The target is an SMI1/KNR4 family protein from Gammaproteobacteria, possibly a single domain of it: MDTTKLSDTKLAALSAAHPTLPSEYFAYLRDVGWGEAVSGRMIYSGPVAPQDVYGATFSRTDIVLLGDDLQGYCFGYDRTASAYGETTPSGDWQAWPADKGLRHHVGA

The starting design is a minibinder of 89 residues: SLSLKKKKAIRRMLAGLPEDAKELEELAKVLEEVLREAKENPEISSKMSDEEFEALVEFVEEIEDAAKNGKELEMSPKVRRIFRRYLLQ

In silico complex, binder last:
Amino acid sequence: MDTTKLSDTKLAALSAAHPTLPSEYFAYLRDVGWGEAVSGRMIYSGPVAPQDVYGATFSRTDIVLLGDDLQGYCFGYDRTASAYGETTPSGDWQAWPADKGLRHHVGA
Amino acid sequence: SLSLKKKKAIRRMLAGLPEDAKELEELAKVLEEVLREAKENPEISSKMSDEEFEALVEFVEEIEDAAKNGKELEMSPKVRRIFRRYLLQ
Repeated sequence: MDTTKLSDTKLAALSAAHPTLPSEYFAYLRDVGWGEAVSGRMIYSGPVAPQDVYGATFSRTDIVLLGDDLQGYCFGYDRTASAYGETTPSGDWQAWPADKGLRHHVGA
Repeated sequence: SLSLKKKKAIRRMLAGLPEDAKELEELAKVLEEVLREAKENPEISSKMSDEEFEALVEFVEEIEDAAKNGKELEMSPKVRRIFRRYLLQ
């Protein structure tokens, strides 16, 4: 595990910019940090637009990416459905079961 | 392809950029080595356009400027895709 906790200044700015993201995500960045998690997944220091990864043709506007596994899958959050999920290498979205949170899916 | 050490540095950089000037200077040095290696590797250089390569050079210059002058640094979507497409294979 090789993570860097987000500073209070960065957290305040990030949460203000993303009011629809769950507090669990910001708590993770504060308490665990961004970088390589125990599971080997990479957590980003902030949300990434899927268009930045998959190109301008990515049609889902409610999804932001929060990390990836460097094997072609990203994971993120659907702001309309209030659900975490993953994208395939081609950008197809699938929600994760609602009974599990971010920490479960990225380890610890 | 690039060495595992350089790929790991790129992976972490894509996850987030350091804020500390010393860490930014170290990142810039690593990326200069990455660009030199990519230029010399036909598997990579044959696929990357001159424009794409120049975008990476400009990004390294932005990192150096941020380290020196304390400017905020962000990675453009184009630069992010170039790293993912050509340098993490």

The site mixes hydrophobic target residues (W34, M42, Y44, V48, V53, L70) with acidic ones (D2, D52, D68). From binder helix 1, R11 lies against target L70, while R12 rests on target W34, forms a salt bridge with D2 and hydrogen-bonds to T4 and the D2 backbone. Binder A15 sits among target W34, M42 and Y44, with its backbone hydrogen-bonded to S45. In the following binder loop, E19 pairs with target K10. From binder helix 5, P77, R80 and R84 meet target D52, V48 and D68, respectively.

None of these binders has been made or tested; all structures and binding effects are computed. Each design is built on, and compared with, the best one so far, which we call the template. Mutations always refer to the binder.

If the binder takes on K7R, its predicted engagement with the target is preserved. This helix 1 position makes no lasting target contact as lysine or arginine, and the positive charge is kept. The starting design remains the template.

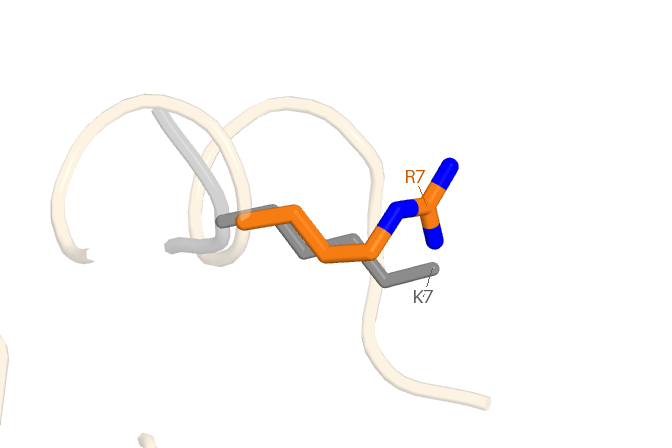
Close-up of K7R, old side chain in gray and new in orange, with no target residue (blue when shown) near enough to draw. Only one of the repeated predictions is pictured each time, with dashes for its possible hydrogen bonds; the text follows the consensus of the predictions, so the two can differ.

F53W is predicted to leave affinity about as it is. One aromatic ring replaces another in helix 4, and neither engages the target. The mutation is not kept.

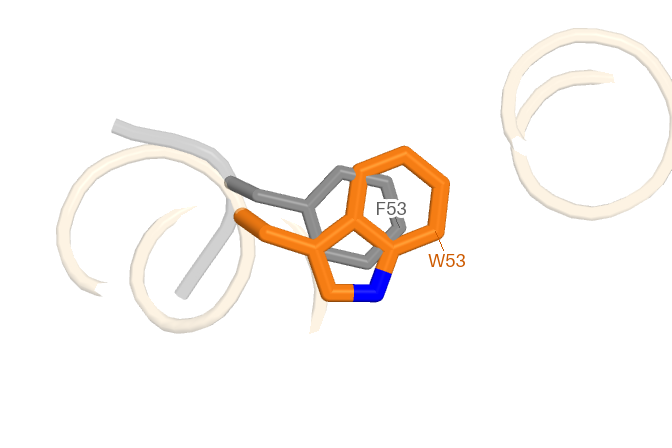
Close-up of F53W, with no target residue near enough to draw.

With R81Y in place, the target is predicted to be engaged about as well as by the template. R81, in helix 5, only grazes target Q51 and D52, and tyrosine finds no regular partner. Binder E19 loses its salt bridge to target K10, and binder P77 leaves target D52, which suggests that these contacts are dispensable here.

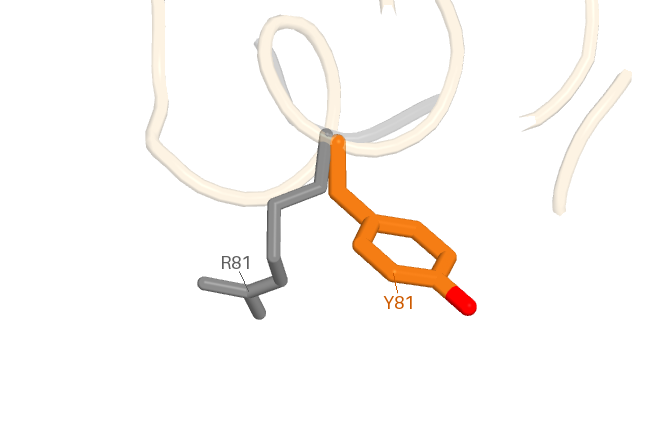
Close-up of R81Y, with the old binder laid onto the new pose and no target residue near enough to draw.

The predicted affinity of the P77W design, set against the template, comes out behind. Proline in helix 5 rests against target D52, whereas the tryptophan design cannot be placed reliably. The indole may be too bulky for this spot, though there are no trustworthy new contacts to confirm it.

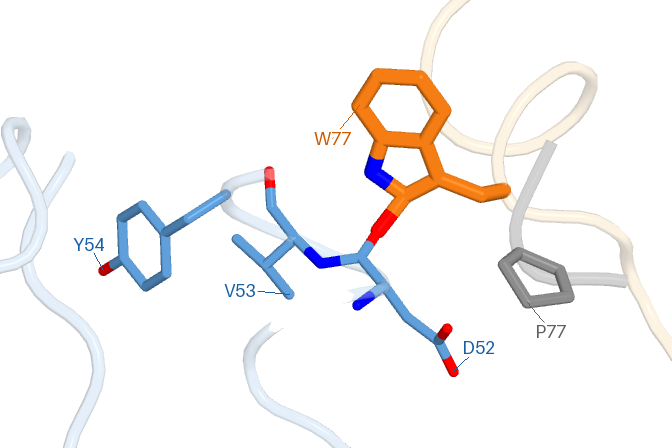
P77W beside target D52, V53 and Y54.

The A15F design is expected to bind far less tightly than the template. Alanine tucks its methyl group against target W34, M42 and Y44 while its backbone bonds to S45. With phenylalanine, no convincing bound arrangement emerges. A reasonable inference is that the ring has no room, since a hydrophobic patch can be full even with a small side chain.

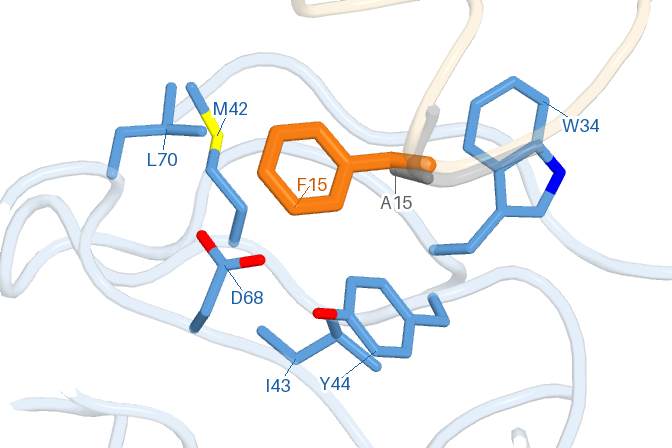
A15F among target W34, M42, Y44, D68 and L70.

For R12F+P77K, the computed verdict is destabilizing for binding. Phenylalanine cannot reproduce the polar bonds from binder R12 to target D2 and T4, and lysine replaces the proline against target D52. Losing the arginine is a plausible cause, but the new binding mode is uncertain and the two mutations cannot be separated.

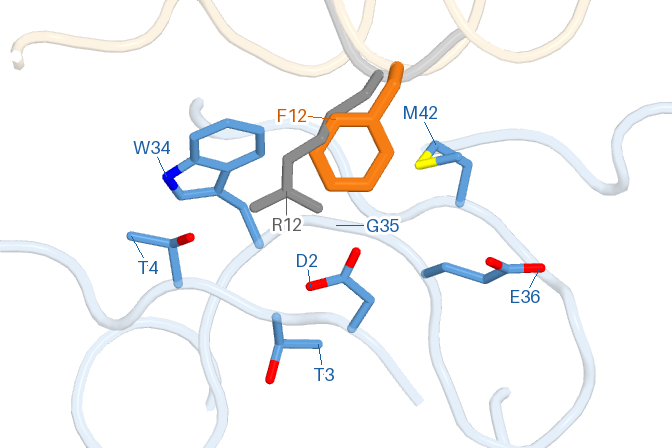
The R12F mutation near target D2, T4, W34 and M42.

Give the binder P77H, and its predicted engagement with the target is preserved. Histidine keeps the packing against target D52 and adds a hydrogen bond to it. Such a bond may gain little because it replaces bonds to water. Proline is evidently not the only option here, but the template stays.

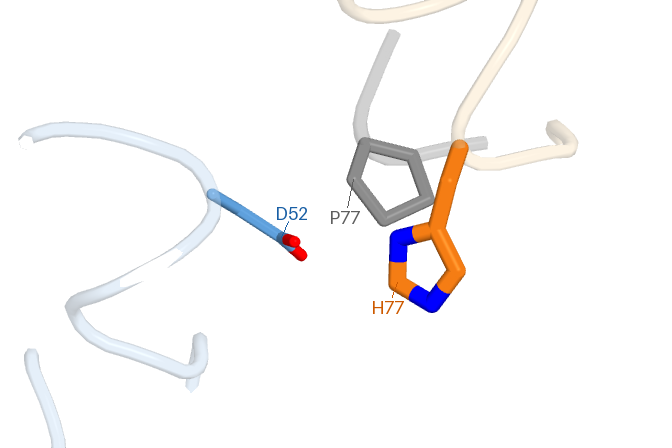
P77H beside target D52.

L14K weakens predicted affinity. Leucine at this helix 1 position has no consistent target contact, while lysine forms a salt bridge with target D68. The added contact does not explain the loss. Perhaps leucine supports the binder's own packing in a way that a charged side chain cannot.

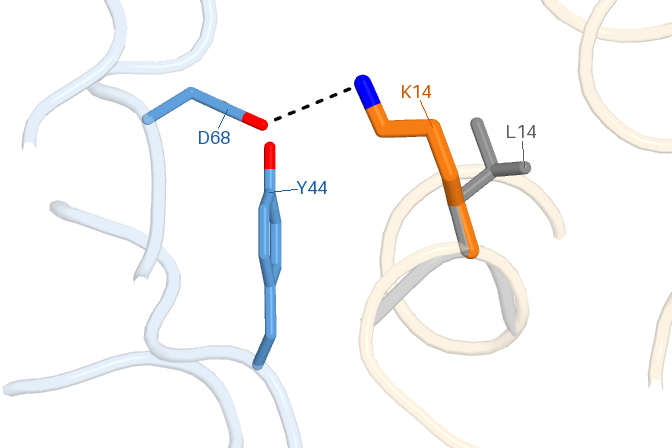
L14K near target Y44 and D68.

With R11K+L17F in place, modelled engagement is about as good as the template's. Lysine lies against target L70 as arginine does, both having long aliphatic stems. In the binder loop, L17 brushes target W34, and F17 brushes W34 and S45. Binder E19 trades its salt bridge with target K10 for a hydrogen bond to target S7. The pair is not adopted.

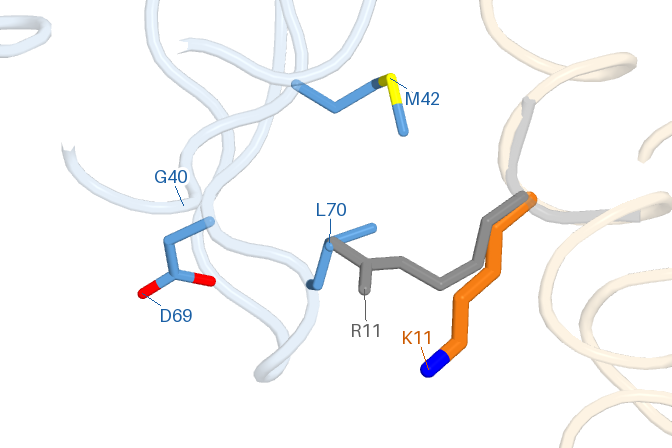
The R11K mutation near target G40, M42, D69 and L70.

Set against the template, the computed affinity of R11F+R84M comes out behind. The template has R11 against target L70 and R84 paired with target D68, while the mutant's position on the target is unresolved. Neutral methionine cannot keep the salt bridge, and a rigid ring may fit less well than a flexible stem. Either could account for the loss.

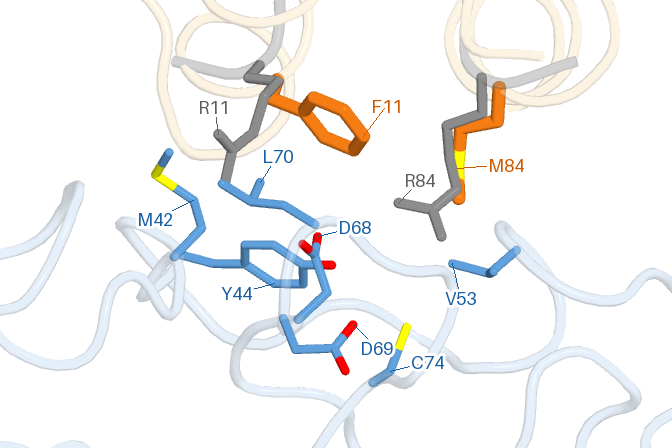
R11F+R84M near target M42, Y44, V53, D68 and L70.

Taken alone, the R81L design is expected to bind about as tightly as the template. Where arginine only skims target Q51 and D52, leucine settles against D52 and V53. The extra packing brings no clear gain, and as tyrosine is also tolerated, position 81 seems to contribute little in the starting design.

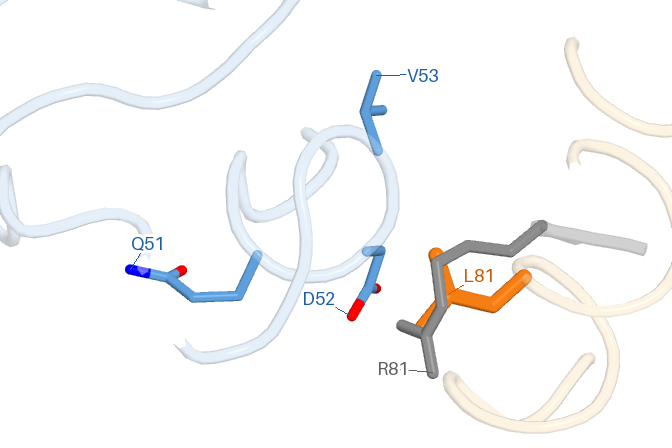
R81L beside target Q51, D52 and V53.

For R11I+G16L, the predicted effect on binding is strongly destabilizing. Binder R11 normally lies on target L70, and loop residue G16 lightly touches target W34 and S45; the mutant has no dependable placement. Branched isoleucine may lack the needed reach, or the loop may rely on glycine's small size and backbone freedom. Either mutation could be responsible.

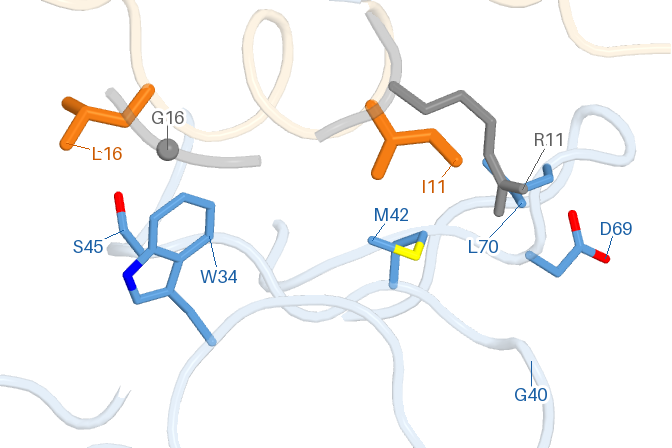
R11I+G16L near target W34, M42, S45 and L70.

If the binder takes on K8H+P77N, its modelled engagement with the target is impaired. In the template, K8 of helix 1 makes glancing contact with target E36, and P77 rests on target D52. The mutant's contacts cannot be read with confidence. Mostly neutral histidine may give up an attraction to E36, or asparagine may pack less well than proline, but this design cannot tell us which.

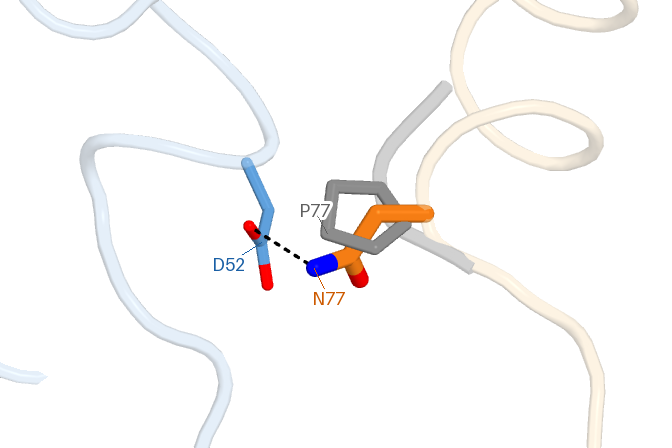
The P77N mutation beside target D52.

R11K+L31F greatly improves predicted affinity. Lysine keeps the contact with target L70 and adds one with M42, while position 31, in helix 2, has no regular target partner before or after. Helix 5 also gains contacts: binder R81 hydrogen-bonds to the target D52 backbone and lies against V53, and binder R84 now packs against target D68. Some packing is lost, between binder A15 and target Y44 and between binder E19 and target K10.

Recall that R11K brings no gain alongside L17F. The larger F31 may therefore adjust how the binder's helices sit together, but neither mutation is tried alone, so the credit belongs to the pair. Both are carried forward in the new template.

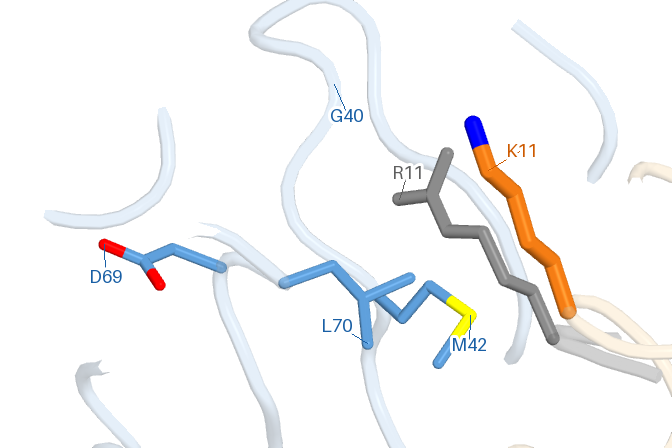
The R11K mutation near target G40, M42, D69 and L70.

With L4P in place, the target is predicted to be engaged far worse than by the template. Neither residue has a lasting target contact, but proline lacks an amide hydrogen and could distort helix 1. The effects spread: binder K11 leaves target M42, and binder R81 loses its hydrogen bonds to the target backbone at Q51 and D52. New contacts from binder K8, A15 and E19 to target E36, Y44 and K10, respectively, do not compensate.

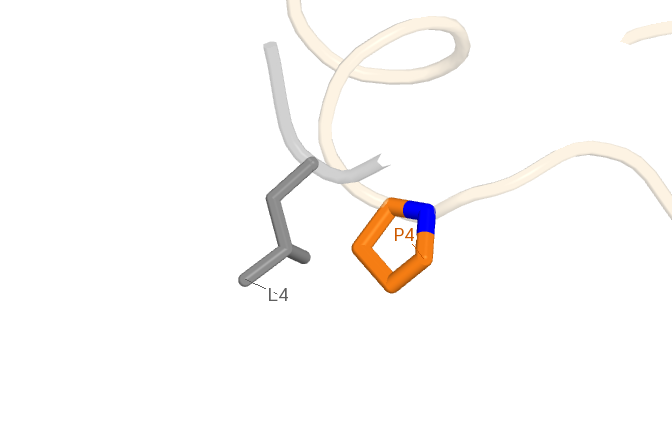
Close-up of L4P, with no target residue near enough to draw.

The computed affinity of the L14I design comes out far behind the template's. Leucine now grazes target Y44, and isoleucine grazes Y44 and D68. Binder K11 loses target M42, binder R80 loses target V48, and binder E19 swaps its salt bridge to target K10 for a hydrogen bond to S7. Isoleucine branches next to the backbone and suits helices less well. Together with L14K, this suggests that leucine's particular shape helps position the interface.

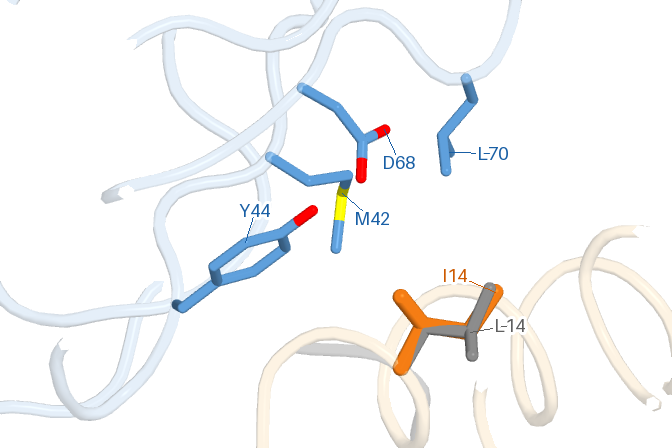
L14I near target M42, Y44, D68 and L70.

The K6H design is expected to bind more tightly than the template. Neither lysine nor histidine at this helix 1 position touches the target consistently, so the contacts do not explain the gain. An indirect effect of removing a charge from a very basic helix is possible. K6H joins the template.

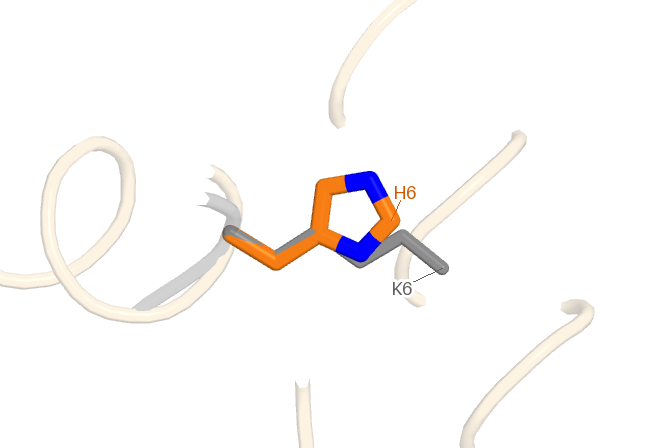
Close-up of K6H, with no target residue near enough to draw.

For G16A+R81F, the computed verdict is strongly destabilizing for binding. In the template, G16 skims target W34 and S45, while R81 bonds to the target backbone at Q51 and D52 and rests on V53. The mutant yields no reliable complex. Phenylalanine cannot donate those hydrogen bonds, and even a methyl group may crowd the loop. Both designs that replace G16 fare far worse, but each carries a second mutation.

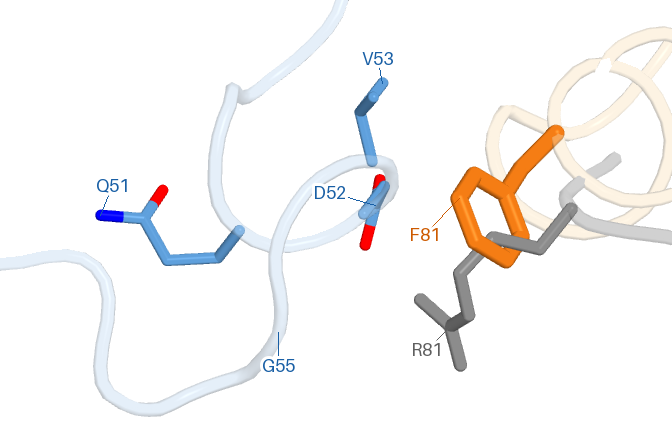
The R81F mutation near target Q51, D52, V53 and G55.

The best design overall is K6H+R11K+L31F, which has a confidently modelled interface and is predicted to bind far better than the start: SLSLKHKKAIKRMLAGLPEDAKELEELAKVFEEVLREAKENPEISSKMSDEEFEALVEFVEEIEDAAKNGKELEMSPKVRRIFRRYLLQ

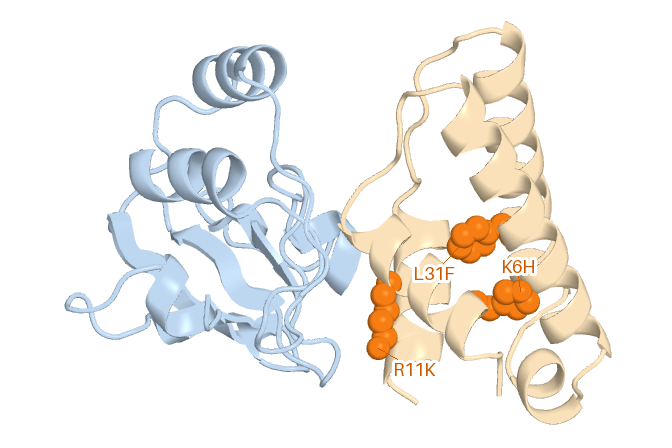
The final complex, with the target in pale blue, the binder in pale orange and the side chains of K6H+R11K+L31F as orange spheres.

What does this target want from a binder? On helix 1, the predictions favor a long, flexible lysine or arginine at position 11 against target L70, an arginine at 12 that rests on target W34 and bonds to D2 and T4, and a small alanine at 15 whose backbone can reach target S45. Binder E19 pairs with target K10, though that salt bridge appears less important.

On helix 5, they favor proline or histidine at 77 beside target D52, followed by three arginines: R80 on target V48 and D52, R81 bonded to the target backbone at Q51 and D52, and R84 paired with target D68. The last two also lie against target V53. Binder L87 and L88 add hydrophobic cover for target L70. Away from the interface, H6 is favored, as is F31 in combination with K11.

The predictions argue against large aromatics at binder positions 15 and 77, proline at 4, and lysine or isoleucine in place of L14. They also suggest keeping R12, G16 and R84, though that evidence comes only from paired mutations.